User: The target is a non-specific serine/threonine protein kinase from Hymenobacteraceae.

Target sequence: MNNSIRISCDLTNLIEVRNFVREFLMPYALTENEVNLIVFAVDEISANLIIHANQKDNSKYIYLTITKEQNSFIFELSDQGVFFDGNTLDDPNLKHIIQIGQKGGIGLAMVKRIVDKLEFTTNDKGMNICRIQVTI

Starting binder: NLTEEEEDKRIRLIAIFLALALPKIQTGEIKTMDEMYSELEKFIEENMDKSDEEIEKLMEEYGVDDLDI

Structure prediction before any mutation:
């Protein structure tokens, strides 16, 4: 199973992301409810990166890599768009989260309720990284 | 423009809505963020005239943590 997908920053490509995530999760003993939640969370982050980090510029790409660790799935989304420092999302203050992201802040707040960890960093190569961890 | 008190009420209603939307996402009743935002706007309109006491009861009902606000 390939564990990575690349999509151009076009919202019509989100169906490919959703399908990729569902197919990757299929061999594991997850309930449909768990799969629906995970797909929703990854879809929302992907949409935010397309719209806000990359301005729907379809010459730019978003990369998704899924890794299974012991009791967790790790979803890493990366791009070279505008970095969003969402690490203040560890702050429980919903008002602050919404101010950072407008409508995107509400979506990020929902993702935070679904997933166990949500982290925004950059790597040594100048790539923005959003790391999502879901514990099974 | 909303007053500071109206903004605080909207934030509390959003927090309540996120809790009640979770099972709808689980079942697939809400499939996209656009659907979620549409439901949220209706929820806010329906509840914006509630008193602070009524809002606090809703927060308790849905297990909304004050620290998330």

Every structure and outcome here is a model's prediction, not a measurement.

The first mutant is A19→I + L22→T + Q26→S. In binder helix 1, A19 grazes target R113, L22 grazes L37, M110 and I114, and Q26 contacts N33 and L37, with a backbone hydrogen bond to N36. Is this bad news for binding?

Reply: Yes, predicted binding suffers badly, and no reliable pose emerges. Polar threonine may suit that greasy patch poorly, but the three effects can't be separated.

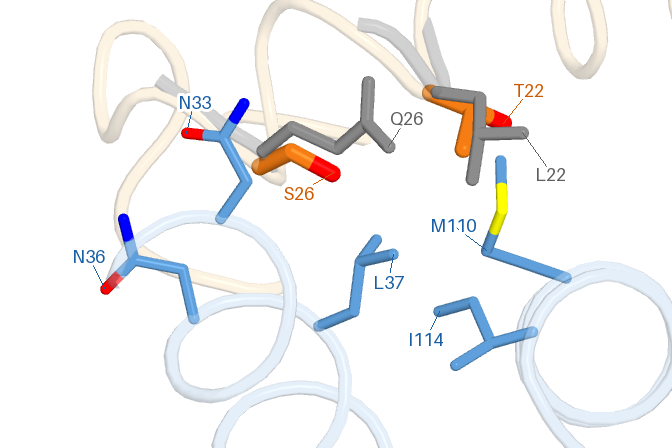
Q26→S and L22→T overlaid on the earlier pose near target N33, L37 and M110, with old side chains gray, new ones orange and target residues blue. These views use one predicted model apiece and draw its polar contacts as dashes; only those that persist from model to model count as bonds in the text.

User: M36, in binder helix 2, rests on target F40 and M110. Does M36→R reduce binding?

Reply: Yes, sharply in the prediction, which gives no dependable pose. Burying a charge against those nonpolar residues is probably costly.

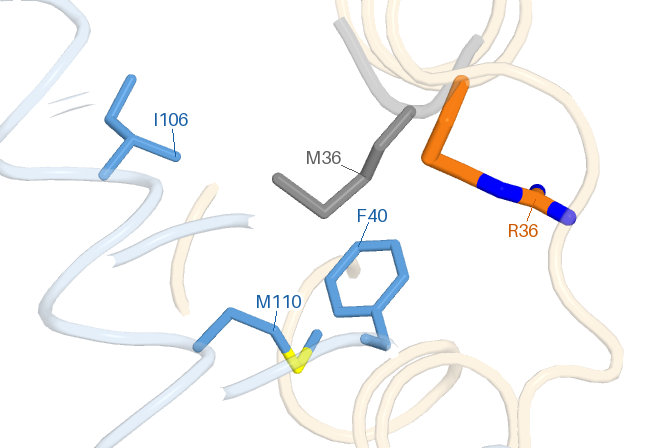
M36→R overlaid on the earlier pose, with target F40, I106 and M110.

User: Binder loop residue I30 just brushes target F40. Is I30→V stronger or weaker?

Reply: Much weaker, as modelled, with no convincing placement. So faint a contact doesn't explain why removing one carbon costs so much.

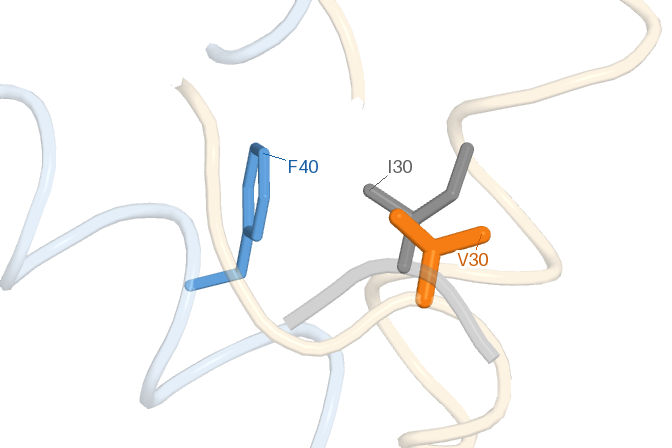
I30→V overlaid on the earlier pose, beside target F40.

User: Is L22→F bad news? That binder leucine lightly touches target L37, M110 and I114.

Reply: Yes, expected binding falls steeply and the pose becomes uncertain. Both side chains are hydrophobic, so shape is the likelier problem: a rigid ring may not fit here.

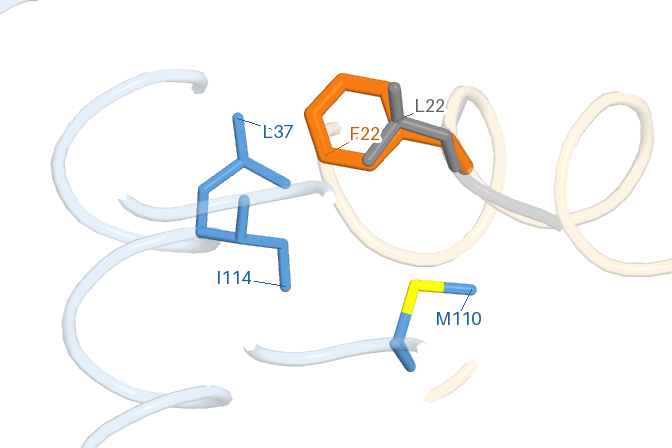
L22→F overlaid on the earlier pose, with target L37, M110 and I114.

User: Back at binder M36, against target F40 and M110, does M36→F reduce binding?

Reply: No, it greatly increases predicted binding, and this becomes the working design. Phenylalanine keeps both contacts and adds target I106, probably filling the hydrophobic patch better. Binder Y37 leaves I106, but binder L22 settles onto target M110, T32 meets target R18, and M33 gains a backbone hydrogen bond to target D43.

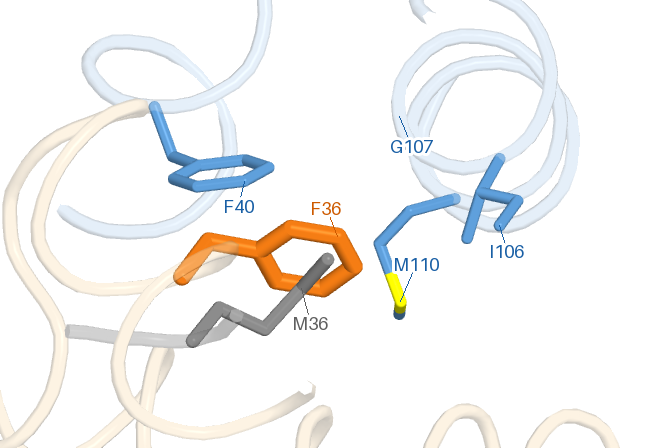
M36→F among target F40, I106, G107 and M110.

User: Binder loop residue D68 now only skims target P92 and L94. Is D68→I stronger or weaker?

Reply: Far weaker, by prediction. Isoleucine finds no lasting contact, and binder L18 loses target L94. Those small changes don't account well for the size of the drop.

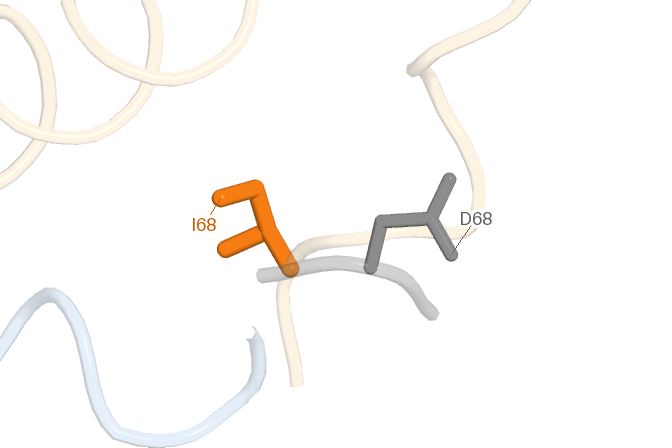
D68→I with the old binder overlaid on the new pose and no target residue in drawing range.

User: Take D8→A + I14→V + Y37→F. In binder helix 1, D8 grazes target K95 and I14 lies against I98 and I106. In helix 2, Y37 hydrogen-bonds to the backbone of target K103 and G107. Does binding suffer?

Reply: Yes, heavily in the model. A8 has no stable contact, V14 keeps only I106, and binder L18 loses target R113. F37 touches K103 and I106 but lacks the hydroxyl for hydrogen bonding. Lost packing and lost bonds could both contribute.

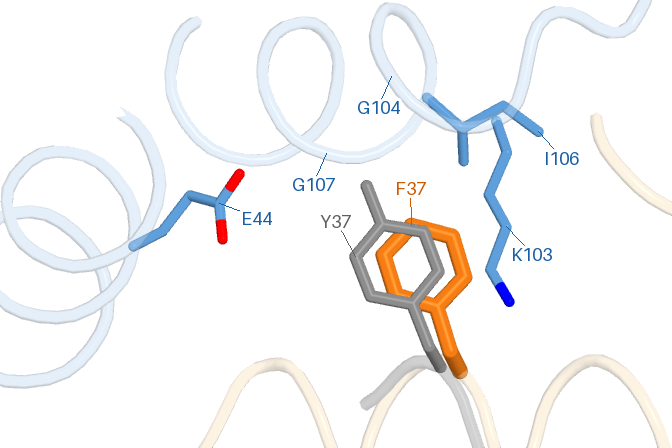
Y37→F near target E44, K103, I106 and G107.

User: Does L18→N + L22→Q + F36→Y reduce binding? In binder helix 1, L18 covers target L94, M110 and R113, and L22 meets M110. Binder F36 sits on F40, I106 and M110.

Reply: Yes, the predicted reduction is large, and F36 stays. N18 retains only M110, Q22 adds I114, and Y36 trades I106 for G107. Binder I11 gains target L94, while L40 loses target I106. All three substitutions bring polar groups to a mostly nonpolar surface, a plausible shared cause.

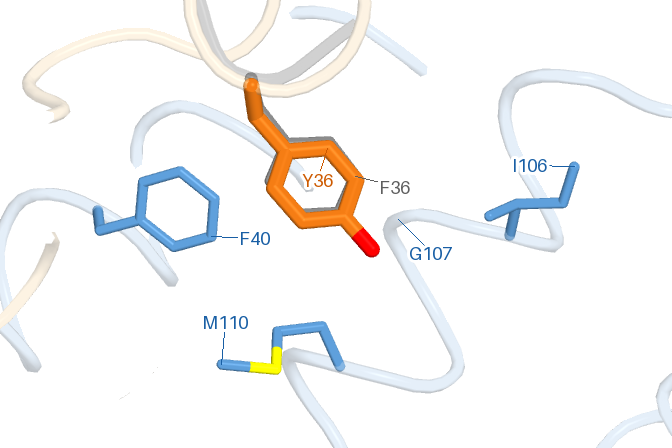
F36→Y with target F40, I106, G107 and M110.

User: E7, in binder helix 1, has a glancing contact with target Q99. Is E7→Q stronger or weaker?

Reply: Neither; it is predicted about equal and isn't kept. Q7 has no persistent contact, and binder Y37 loses its bond to target K103. Neither that bond nor this peripheral charge seems essential.

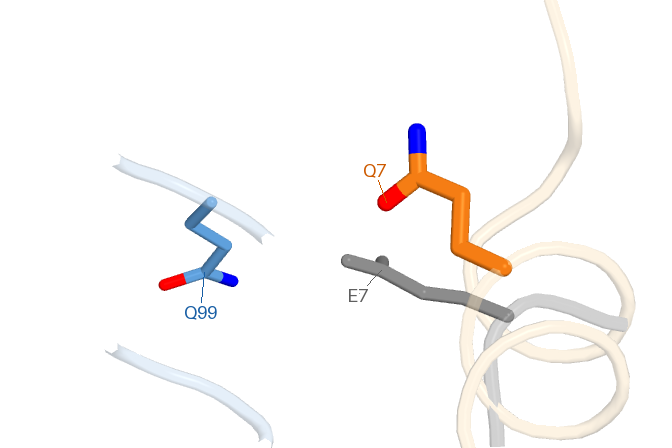
E7→Q near target Q99.

User: Is I14→Y + L22→V + T32→W bad news? Binder I14 contacts target I98 and I106, L22 contacts M110, and loop residue T32 leans on target R18.

Reply: Yes, modelled binding is much worse, with no trustworthy pose. The two large rings may crowd the interface, and valine may fall short of M110, but no single cause is isolated.

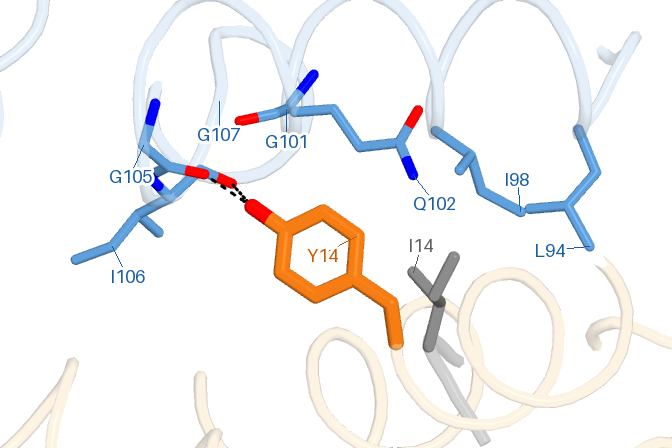
I14→Y near target L94, I98 and I106.

User: Consider E7→Q + M33→S + D65→T. Binder E7 brushes target Q99, and loop residue D65 has no regular partner. M33, in helix 2, touches target A47 and I51 and makes a backbone hydrogen bond to D43. Does this reduce binding?

Reply: No, predicted binding rises, and all three enter the working design. S33 keeps the D43 bond and nestles against target E44, hydrogen-bonding to it. Binder Y37 also meets E44, while losing its K103 bond. Q7 and T65 make no lasting contacts. Since E7→Q alone is neutral, a small hydroxyl beside the target's acids is the likeliest explanation, though D65→T may contribute.

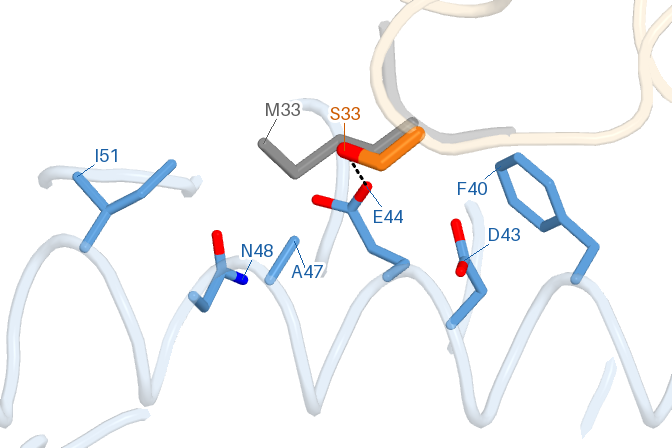
M33→S near target D43, E44, A47 and I51.

User: In binder helix 1, I11 rests on target K95 and I98, and I25 on L37, F40 and M110. Binder loop residue G28 grazes target N36. Is I11→E + I25→W + G28→L stronger or weaker?

Reply: Much weaker, the model predicts. E11 keeps only I98, L28 finds no steady partner, and W25 retains isoleucine's contacts. Binder A21 gains target M110, but Q26 loses target L37 and its N36 bond. Tryptophan's bulk or the loss of flexible glycine may displace this end of the helix.

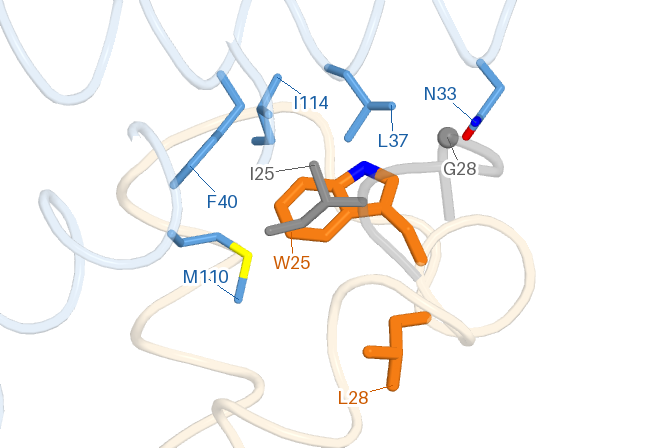
I25→W and G28→L near target N33, L37, F40 and M110, with the old binder overlaid on the new pose.

User: Is Q26→S + D68→Q + I69→L bad news? Binder Q26 touches target N33 and L37, with a backbone bond to N36. In the binder's tail, D68 and I69 skim target P92 and L94, and I69 also K95.

Reply: No, it's neutral news for predicted binding, and the working design stands. S26 loses N33 but keeps L37 and the backbone bond, while the tail's contacts stay faint. This hints that Q26→S is not the first mutant's main problem, though the background differs.

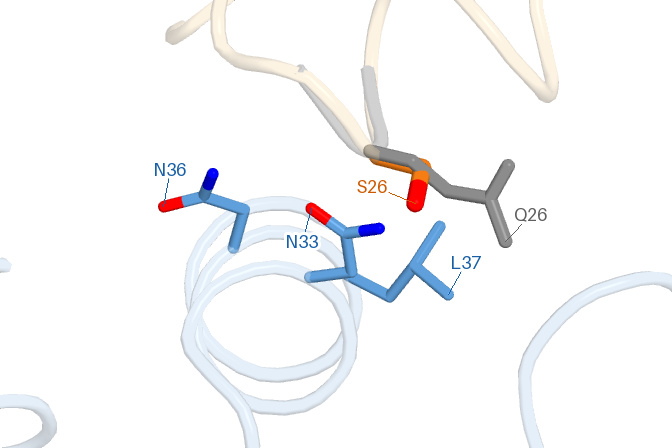
Q26→S beside target N33, N36 and L37.

User: Does I14→W + A19→I + F36→W reduce binding? Binder I14 now contacts target L94, I98 and I106, A19 has no consistent contact, and F36 covers F40, I106, G107 and M110.

Reply: Yes, greatly in the prediction, and no credible pose remains. All three add bulk, and two tryptophans near target I106 may overfill the interface.

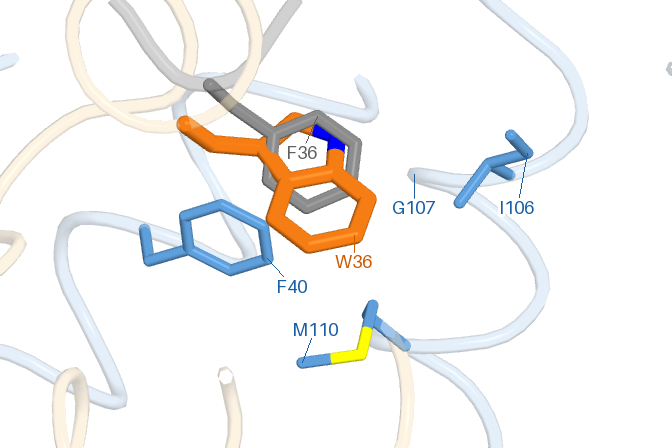
F36→W with target F40, I106, G107 and M110.

User: A15, in binder helix 1, only brushes target L94. Is A15→G stronger or weaker?

Reply: Neither; expected binding is about the same, and alanine stays. Glycine still brushes L94, so the methyl group probably adds little.

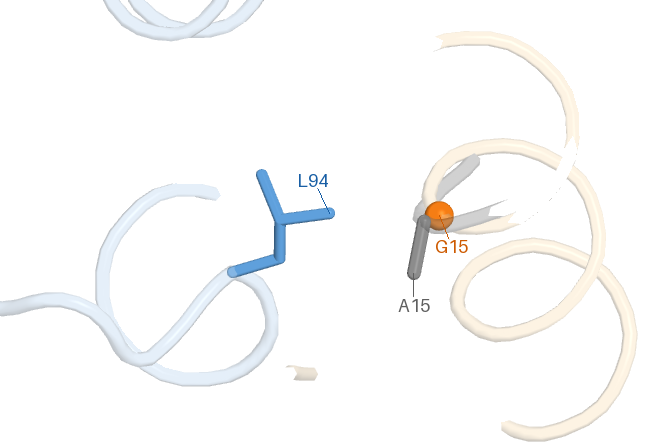
A15→G beside target L94.

User: Binder I25 lies against target L37, F40 and M110. Is I25→N bad news?

Reply: Yes, predicted binding drops steeply. Asparagine holds none of those contacts, although binder A21 picks up M110. A polar amide appears unable to replace isoleucine in this hydrophobic cluster.

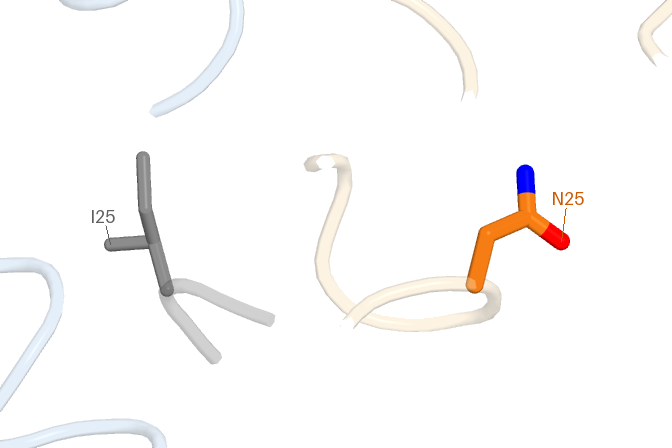
I25→N with the old binder overlaid on the new pose and no target residue in drawing range.

User: Does I11→F + I25→E + L40→F reduce binding? Binder I11 meets target K95 and I98, I25 has that same cluster, and L40, in helix 2, touches target I106.

Reply: Yes, computed binding is far lower, with no reliable placement. Given the asparagine result, a charge at binder position 25 is a strong suspect, though either ring could also interfere.

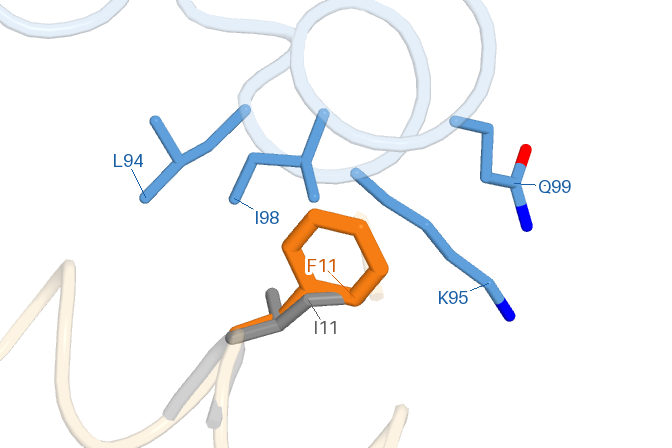
I11→F overlaid on the earlier pose, near target L94, K95 and I98.

User: Is I14→L + T32→N + F36→A stronger or weaker? Binder I14 contacts target L94, I98 and I106, T32 contacts target R18, and F36 contacts F40, I106, G107 and M110.

Reply: Far weaker, as predicted by the model. L14 loses L94, N32 only grazes target F40 and D43, and A36 keeps just M110. Binder L22 gains target I114, but S33 loses its D43 bond and its packing against E44, and Y37 its E44 bond. Removing the ring probably leaves a gap that loosens helix 2, though the other substitutions may share the blame.

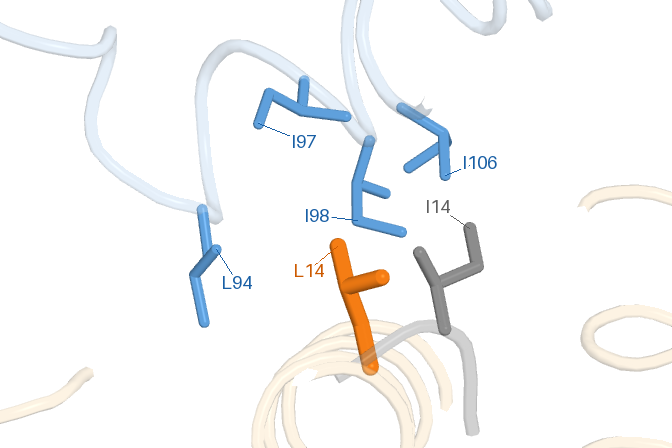
I14→L near target L94, I97, I98 and I106.

User: Which design comes out best overall?

Reply: The one carrying E7→Q + M33→S + M36→F + D65→T, which is predicted to bind far better than the start, with a confidently modelled interface.

Final binder: NLTEEEQDKRIRLIAIFLALALPKIQTGEIKTSDEFYSELEKFIEENMDKSDEEIEKLMEEYGVTDLDI

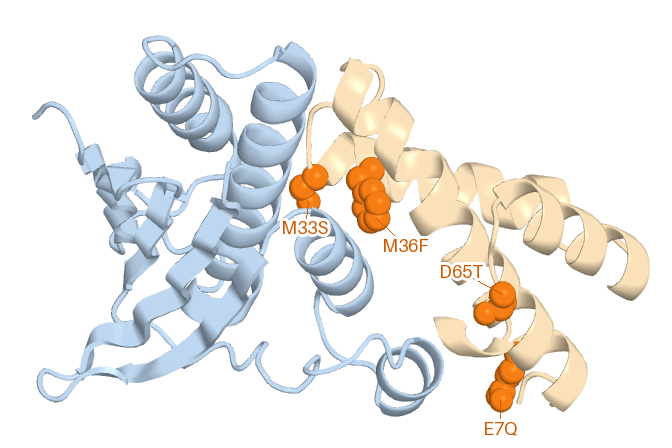
The final complex, with the target pale blue, the binder pale orange and side chains that differ from the start as orange spheres.

User: What does this target want from a binder?

Reply: The predictions favor close-fitting hydrophobic side chains around target F40, I106 and M110. The clearest evidence is for phenylalanine at binder position 36, isoleucine at 25 and leucine at 22. Binder I11, I14, L18 and L40 extend that surface across target L94, I98 and I106, though their support comes only from combined substitutions.

At the polar edge, the predictions favor binder S33 and Y37, which hydrogen-bond to target D43, E44 and G107, with serine's benefit inferred from a combination. Binder positions 7, 15 and 26 look tolerant of the substitutions tried.

They disfavor arginine at binder position 36, asparagine at 25 and phenylalanine at 22, and more tentatively large rings at 14 or tryptophan at 25 and 36. Binder I30→V and D68→I are also best avoided, a reminder that even a faint contact can mark a sensitive position.